Researcher: The target is the 3'-phosphatase, 5'-polynucleotide kinase from Pbunavirus: MERKPKNGIIIFDLDGCVFDDSHRKSFALERQWDEYHSRLDKDTLNPHAVGRIRNAIDADLMIFFVTGRTDNHFFQTRAKLHRELGIAEHREYELIMRPYGNTEPAPQFKRAVALDILKKIVPRPPEHLWSQ

The starting binder is a nanobody: QVQLVETGGGLVQPGGSLRLSCTASGFTSDSYRTTWYRQAPGKQRELVAVIISGRDETNYTDSVRGRFTISRDNTKNMVYLQMNSLKPEDTAVYYCNVGFPFSWGQGTQVTVSS

Predicted structure:
Amino acid sequence: MERKPKNGIIIFDLDGCVFDDSHRKSFALERQWDEYHSRLDKDTLNPHAVGRIRNAIDADLMIFFVTGRTDNHFFQTRAKLHRELGIAEHREYELIMRPYGNTEPAPQFKRAVALDILKKIVPRPPEHLWSQ
Amino acid sequence: QVQLVETGGGLVQPGGSLRLSCTASGFTSDSYRTTWYRQAPGKQRELVAVIISGRDETNYTDSVRGRFTISRDNTKNMVYLQMNSLKPEDTAVYYCNVGFPFSWGQGTQVTVSS
């Protein structure tokens, strides 16, 4: 199956960007990863990012969420996006998560994904590559 | 380059079984989560089953839980979807996807018809 071409792409990070993780950030700074990840559902949405997501949908852009979250949180992350934004995977967005057990630092993983998106999907990427 | 090929579809009567295979090239099958999706005519693509990267942890959409089983064979670099007790509402094109590459194959047609 082939979808109608989109008008471009936009890439969002989730934690600290789309999701406000300030309530759990201290656990990450203290390397208490179990406590950090157990609180994912308590994140609120960042209103600035919500506005950018809505604008991207209105502009018919292909949305990529690229996150350092490991993919054992896949269902939880999809459910939260649907519940709180009304968007669905493979309808408004594609979700790229770090593989469980991957030991790359999250910034390195996310950079590699962004470069791969550029090589495969977008011949003219720069103005919409990252939403910050 | 990562490529995904779905096989094993066909025509089957209600109550029957099929086993779908997802063959991946350009990576090892346990390096990424693998997800089966399906799409019936006029409907949105829906998630069916997932198997998590580096683990055999699985999850399913409610409509297939107890009837479908996703599994991985690392020696063959393959992911399978065993579909039992098939119903007409399972009729769809079935696709596998890994969480990193964005291409979709042609899929494999499953038709459950009385």

How does it sit?

Modeller: It uses all three CDR loops and some framework. Numbering each chain sequentially, the binder's R33, I52 and S53 gather around target D71, while its L47, V50 and N59 cover the F74/F75 patch. Binder F100 and F102 lie against target I96, and binder Y37 hydrogen-bonds to target E89 and H90. These structures are computed, and the effect of each edit is inferred from a prediction of the interface rather than measured.

Researcher: What does I52R+S53F do?

Modeller: It is predicted to be very harmful. Binder I52 rests on target D71 and N72, and S53 hydrogen-bonds to target D71 and the Y100 backbone. The mutant has no reliable placement. Lost hydrogen bonding or added bulk could be responsible.

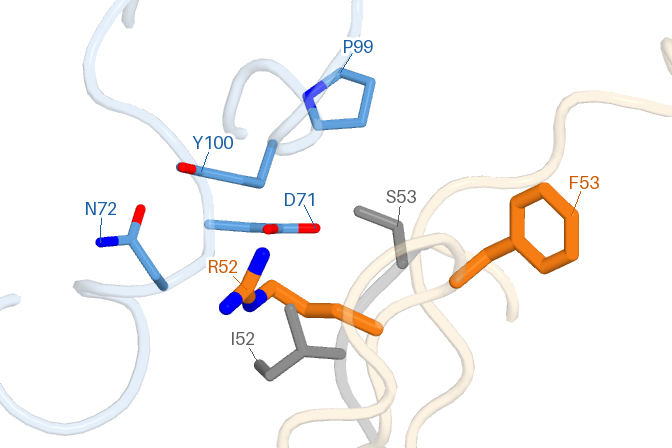
I52R+S53F near target D71, N72, P99 and Y100, with old side chains gray, new ones orange and target residues blue. Here and below, any dashes link polar atoms that lie close in one sampled model; the description keeps to bonds found in a majority of the models.

Researcher: And R33N+S53D?

Modeller: This pair is also predicted to be very harmful. Binder R33 lies along target D71 and F74 and hydrogen-bonds to the L95 backbone. With no trustworthy pose, I can only infer that asparagine falls short, or that aspartate repels target D71.

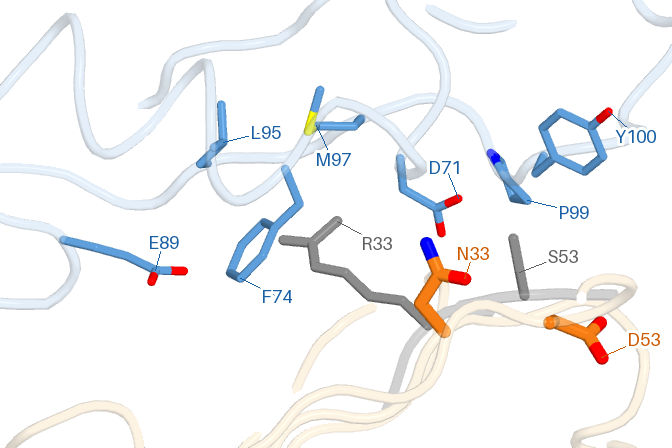
R33N+S53D laid onto the starting pose, near target D71, F74, L95 and Y100.

Researcher: What about R33L+I52Y+F100A+F102D?

Modeller: Severe harm is predicted, and the binder's position becomes uncertain. Besides changing two residues beside target D71, the mutant removes the rings that cover target F64, I96, V113 and I121. Alanine and aspartate seem poor partners for that greasy surface, but no edit can be singled out.

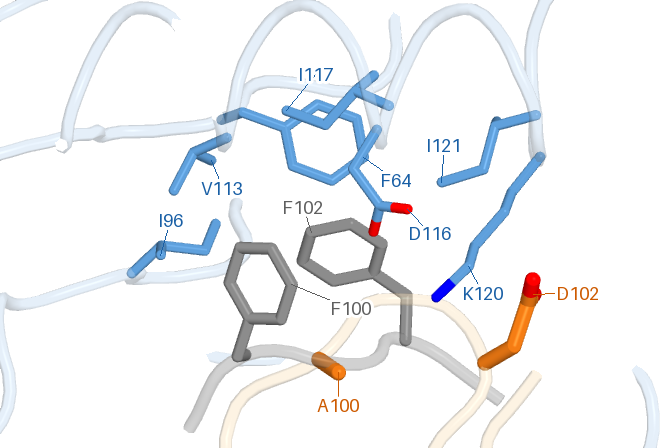
F100A+F102D laid onto the starting pose, near target F64, I96, V113 and I121.

Researcher: How does S31T+R33L fare?

Modeller: It is predicted to be very harmful, again without a dependable pose. Binder S31 only grazes target P99, so I suspect R33L more: leucine's side chain has neither arginine's charge nor its hydrogen-bond donors.

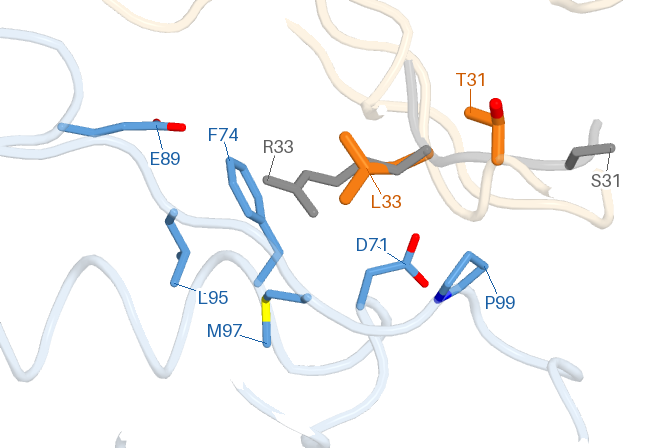
S31T+R33L laid onto the starting pose, near target D71, F74, L95 and P99.

Researcher: And Y32Q+R33P+S53V+N59H?

Modeller: The combination is predicted to be harmful. It replaces the binder's partners for target P99 and F75, along with both residues that hydrogen-bond to target D71. The pose is too uncertain to show which change matters.

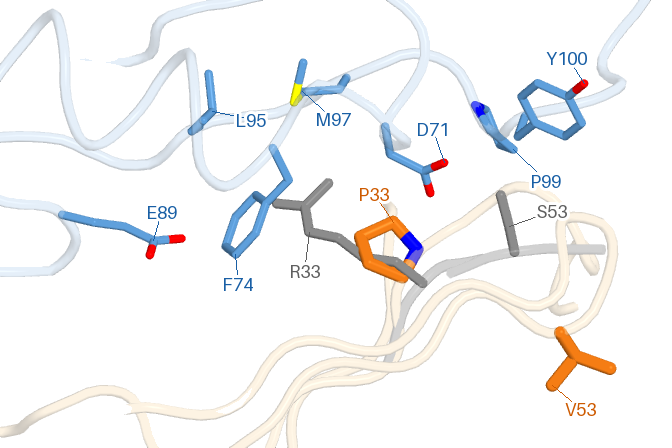
R33P+S53V laid onto the starting pose, near target D71, F74, L95 and Y100.

Researcher: What happens with I52A+R55K?

Modeller: That is predicted to be helpful, and the mutant becomes the working design. Binder A52 touches target N72 but gives up D71, while K55 stays on target Y100. Binder S53 gains a backbone hydrogen bond to D71, and binder E57 now bonds to N72. A smaller residue at 52 may let the loop settle closer, though the two edits share the result.

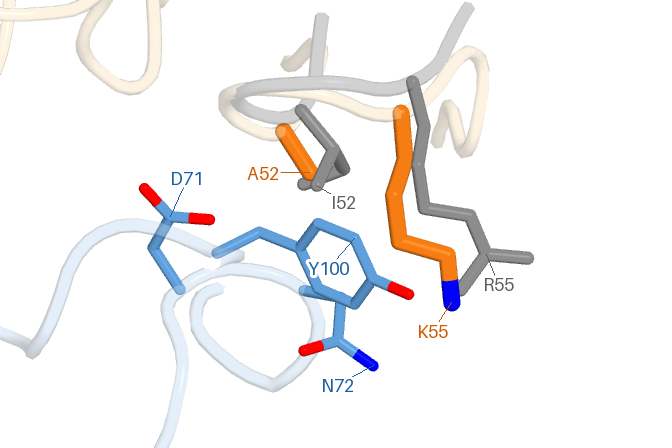
I52A+R55K near target D71, N72 and Y100.

Researcher: Next is S29I+G54D+E57T+G99Q.

Modeller: These edits are predicted to be helpful, and all carry forward. Binder G99 only brushes target L95 and I96, whereas Q99 lies against I96 and M97 and hydrogen-bonds to the M97 backbone. Binder D54 settles on target Y100, T57 touches N72 without glutamate's hydrogen bond, and A52 reaches D71. Position 29 makes no lasting contact either way. Glutamine's grip on the strand is a plausible contributor, but it isn't isolated.

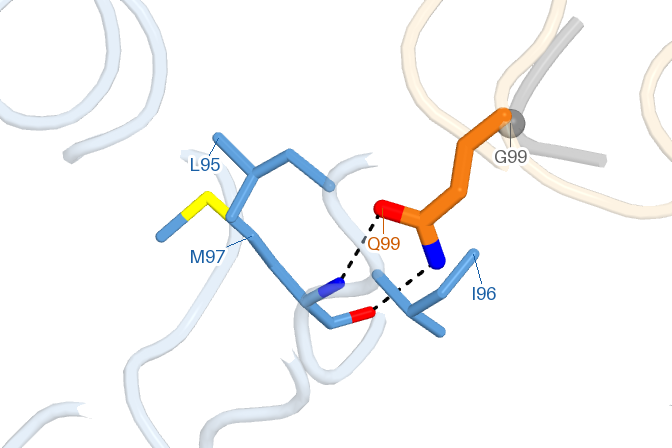
G99Q near target L95, I96 and M97.

Researcher: What about T57Q alone?

Modeller: It is predicted to be harmful, so threonine stays. Glutamine keeps target N72 and also reaches target Y100, while binder Q99 loses its packing against M97. That distant loss may matter, but the local contacts don't explain the decline.

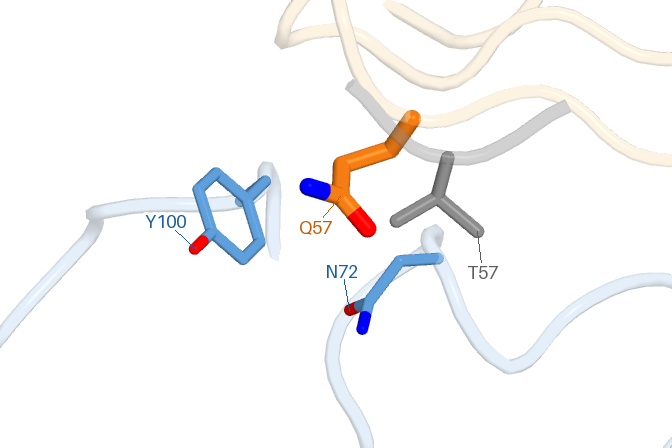
T57Q near target N72 and Y100.

Researcher: And P101V?

Modeller: P101V is predicted to be helpful and joins the working design. Proline skims target K120, and valine makes no steady contact at all. Elsewhere, binder F102 gains K120, and binder Q44 contacts and hydrogen-bonds to target R91. Binder R33 loses a backbone bond to D71 and a salt bridge to E89, and F100 leaves target D116. Removing proline's backbone constraint may let CDR3 sit differently.

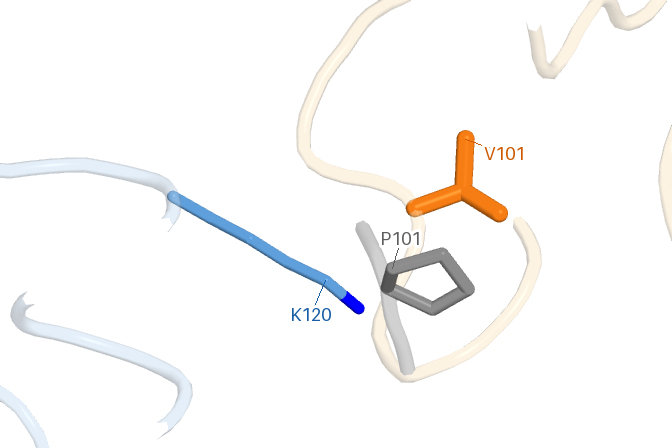
P101V near target K120.

Researcher: What does A52G do?

Modeller: It is predicted to be very harmful. Binder A52 fits against target D71 and N72, whereas glycine hardly reaches D71. Binder Q44 also lets go of target R91, although R33 recovers its salt bridge to E89. Alanine's methyl probably fills a small space and steadies the loop.

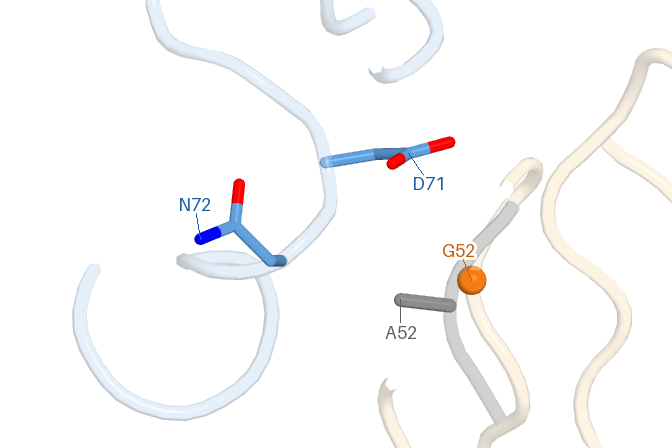
A52G near target D71 and N72.

Researcher: How about Y32S+F100L?

Modeller: The pair is predicted to be helpful, so both enter the working design. Binder position 32 has no persistent contact here, before or after. L100 keeps target I96, gives up V113 and forms a backbone hydrogen bond to K120. Binder T35 gains target F74, and F102 gains E94. Leucine may seat the loop better while remaining hydrophobic, though Y32S could contribute indirectly.

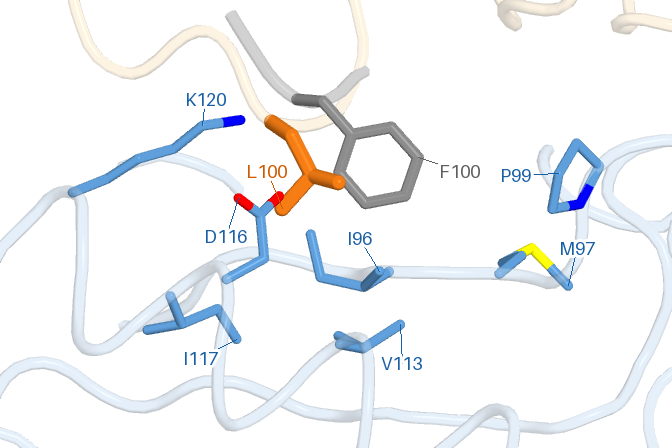
F100L near target I96, V113 and K120.

Researcher: And R33K+F102L?

Modeller: Together they are predicted to be harmful. Binder K33 stays on target D71 and F74 and adds a backbone bond to D71, but lacks arginine's bond to the L95 backbone. L102 holds target F64, E94 and I121 but loses K120, as does binder L100. Keeping charge and hydrophobicity seems insufficient when the shapes change.

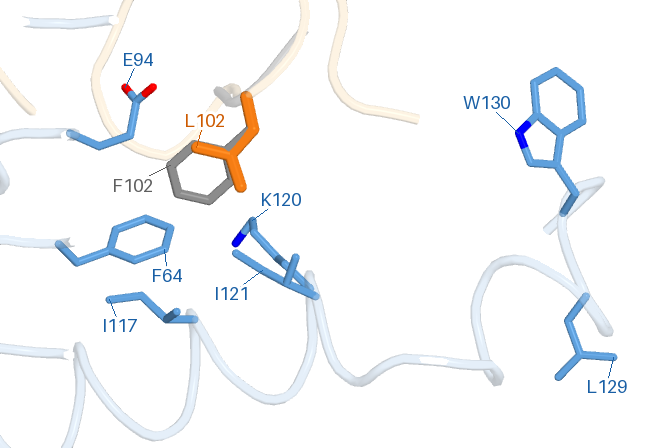
F102L near target F64, E94, K120 and I121.

Researcher: What about I29L+A52G+T57D+L100G?

Modeller: This mutant is predicted to be harmful. Binder G52 again has little contact, and G100 keeps the backbone bond to target K120 but leaves I96. D57 bonds to the target's N72 backbone, yet puts a negative charge near D71. Position 29 stays off the interface. Elsewhere, the T35 contact and Q44 bond disappear, while R33 pairs with target E89. Lost packing and repulsion are both plausible causes.

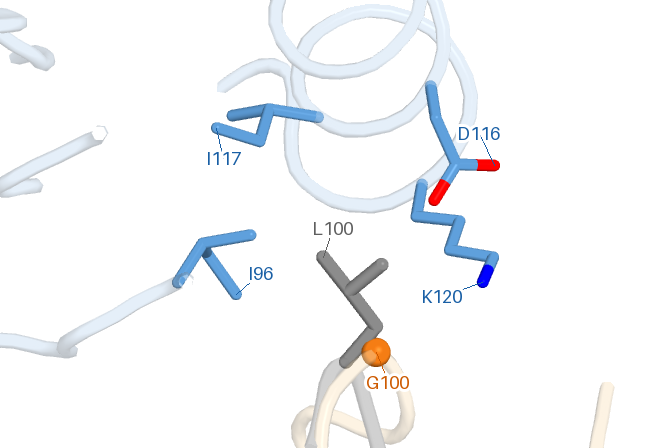
L100G near target I96, D116, I117 and K120.

Researcher: How does T57P+F102L fare?

Modeller: The prediction is that it is very harmful. Binder P57 touches target N72 and Y100, but L102 keeps only F64 and E94, losing K120 and I121. The hydrogen bonds from binder Q44 and L100 go too. Leucine may underfill the ring's space, and proline may strain CDR2.

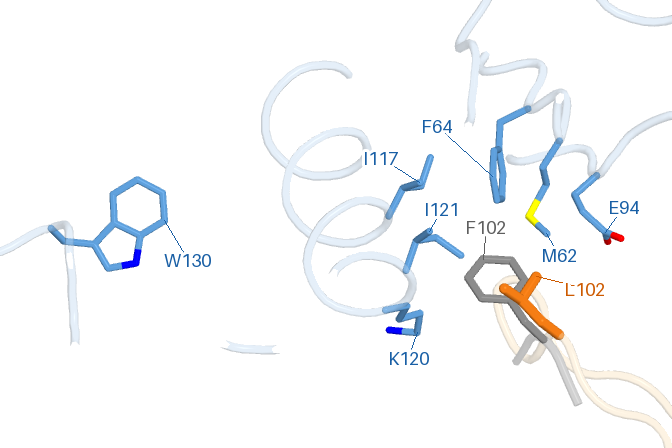
F102L near target F64, E94, K120 and I121.

Researcher: And S31R+A52L?

Modeller: Those are predicted to be harmful. Binder R31 only skirts target P99 and Y100. L52 touches D71 and N72 as alanine does, but binder T57 loses N72 and T35 loses F74, while R33 gains the E89 salt bridge. Leucine may wedge its neighbours away, although R31 isn't ruled out.

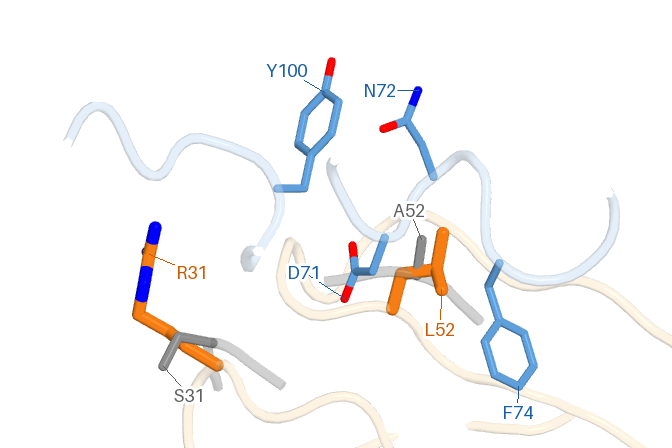
S31R+A52L near target D71, N72, F74 and Y100.

Researcher: What happens with N97H+Q99V?

Modeller: It is predicted to be very harmful. Binder H97 meets target H90 more fully than asparagine does, but V99 gives up the M97 backbone bond and scarcely reaches L95 and I96. The T35 contact and the Q44 and L100 bonds also vanish. I suspect valine, which is short and has no polar tip.

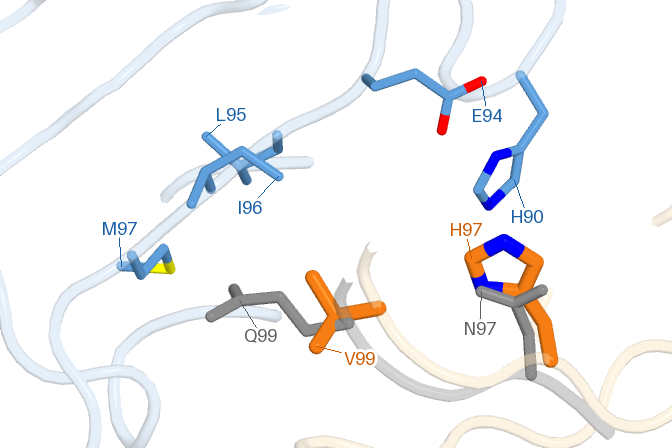
N97H+Q99V near target H90, L95, I96 and M97.

Researcher: And T57F+S103R?

Modeller: This is predicted to be harmless, with no clear gain, so the working design stands. Binder F57 keeps target N72 and adds Y100, while position 103 makes no regular contact as either residue. Since a ring is tolerated at 57 here, bulk alone is unlikely to explain glutamine's result.

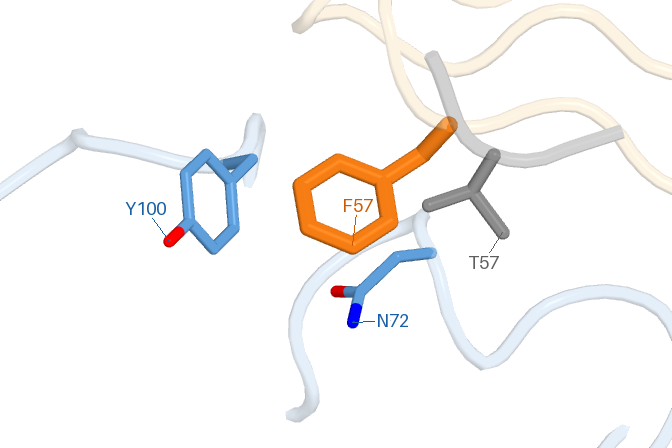
T57F near target N72 and Y100.

Researcher: Which design is best overall?

Modeller: The one carrying S29I+Y32S+I52A+G54D+R55K+E57T+G99Q+F100L+P101V. It is predicted to be far better than the start, with a confidently modelled interface. Its sequence is: QVQLVETGGGLVQPGGSLRLSCTASGFTIDSSRTTWYRQAPGKQRELVAVIASDKDTTNYTDSVRGRFTISRDNTKNMVYLQMNSLKPEDTAVYYCNVQLVFSWGQGTQVTVSS

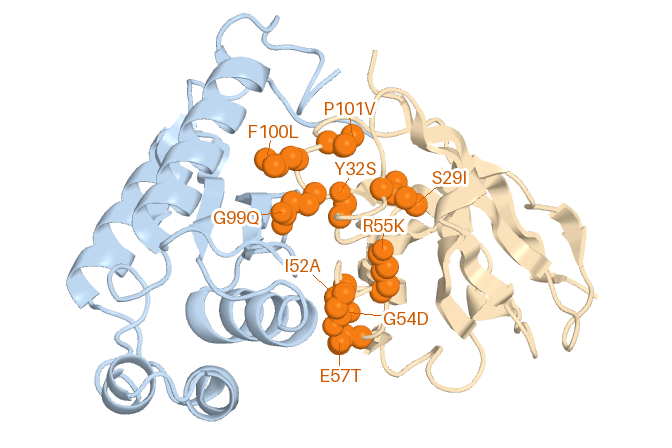
The final complex, with the target pale blue, the binder pale orange and side chains that differ from the start as orange spheres.

Researcher: So what does this target want from a binder?

Modeller: Around target D71 and N72, the predictions favor arginine at binder 33, reaching the L95 backbone, a small hydrogen-bonding serine at 53, and alanine at 52. Along the target's I96 and M97 strand, they favor a long polar glutamine at binder 99 and hydrophobic leucine at 100, followed by valine rather than proline. Phenylalanine at 102 covers target F64, K120 and I121.

Binder T35, L47, V50 and N59 cover the F74/F75 patch, while framework residues Y37, Q44 and W104 meet the target's loop from E89 to R91. Most of these are never varied, so their support comes from the pose alone.

The predictions argue most directly against glycine at 52 and glutamine at 57. From combined edits, they also discourage bulk at 52, acidic side chains near target D71, and replacing binder R33, S53, Q99 or F102. An added contact is no guarantee either: the salt bridge to target E89 repeatedly appears in mutants predicted to be worse.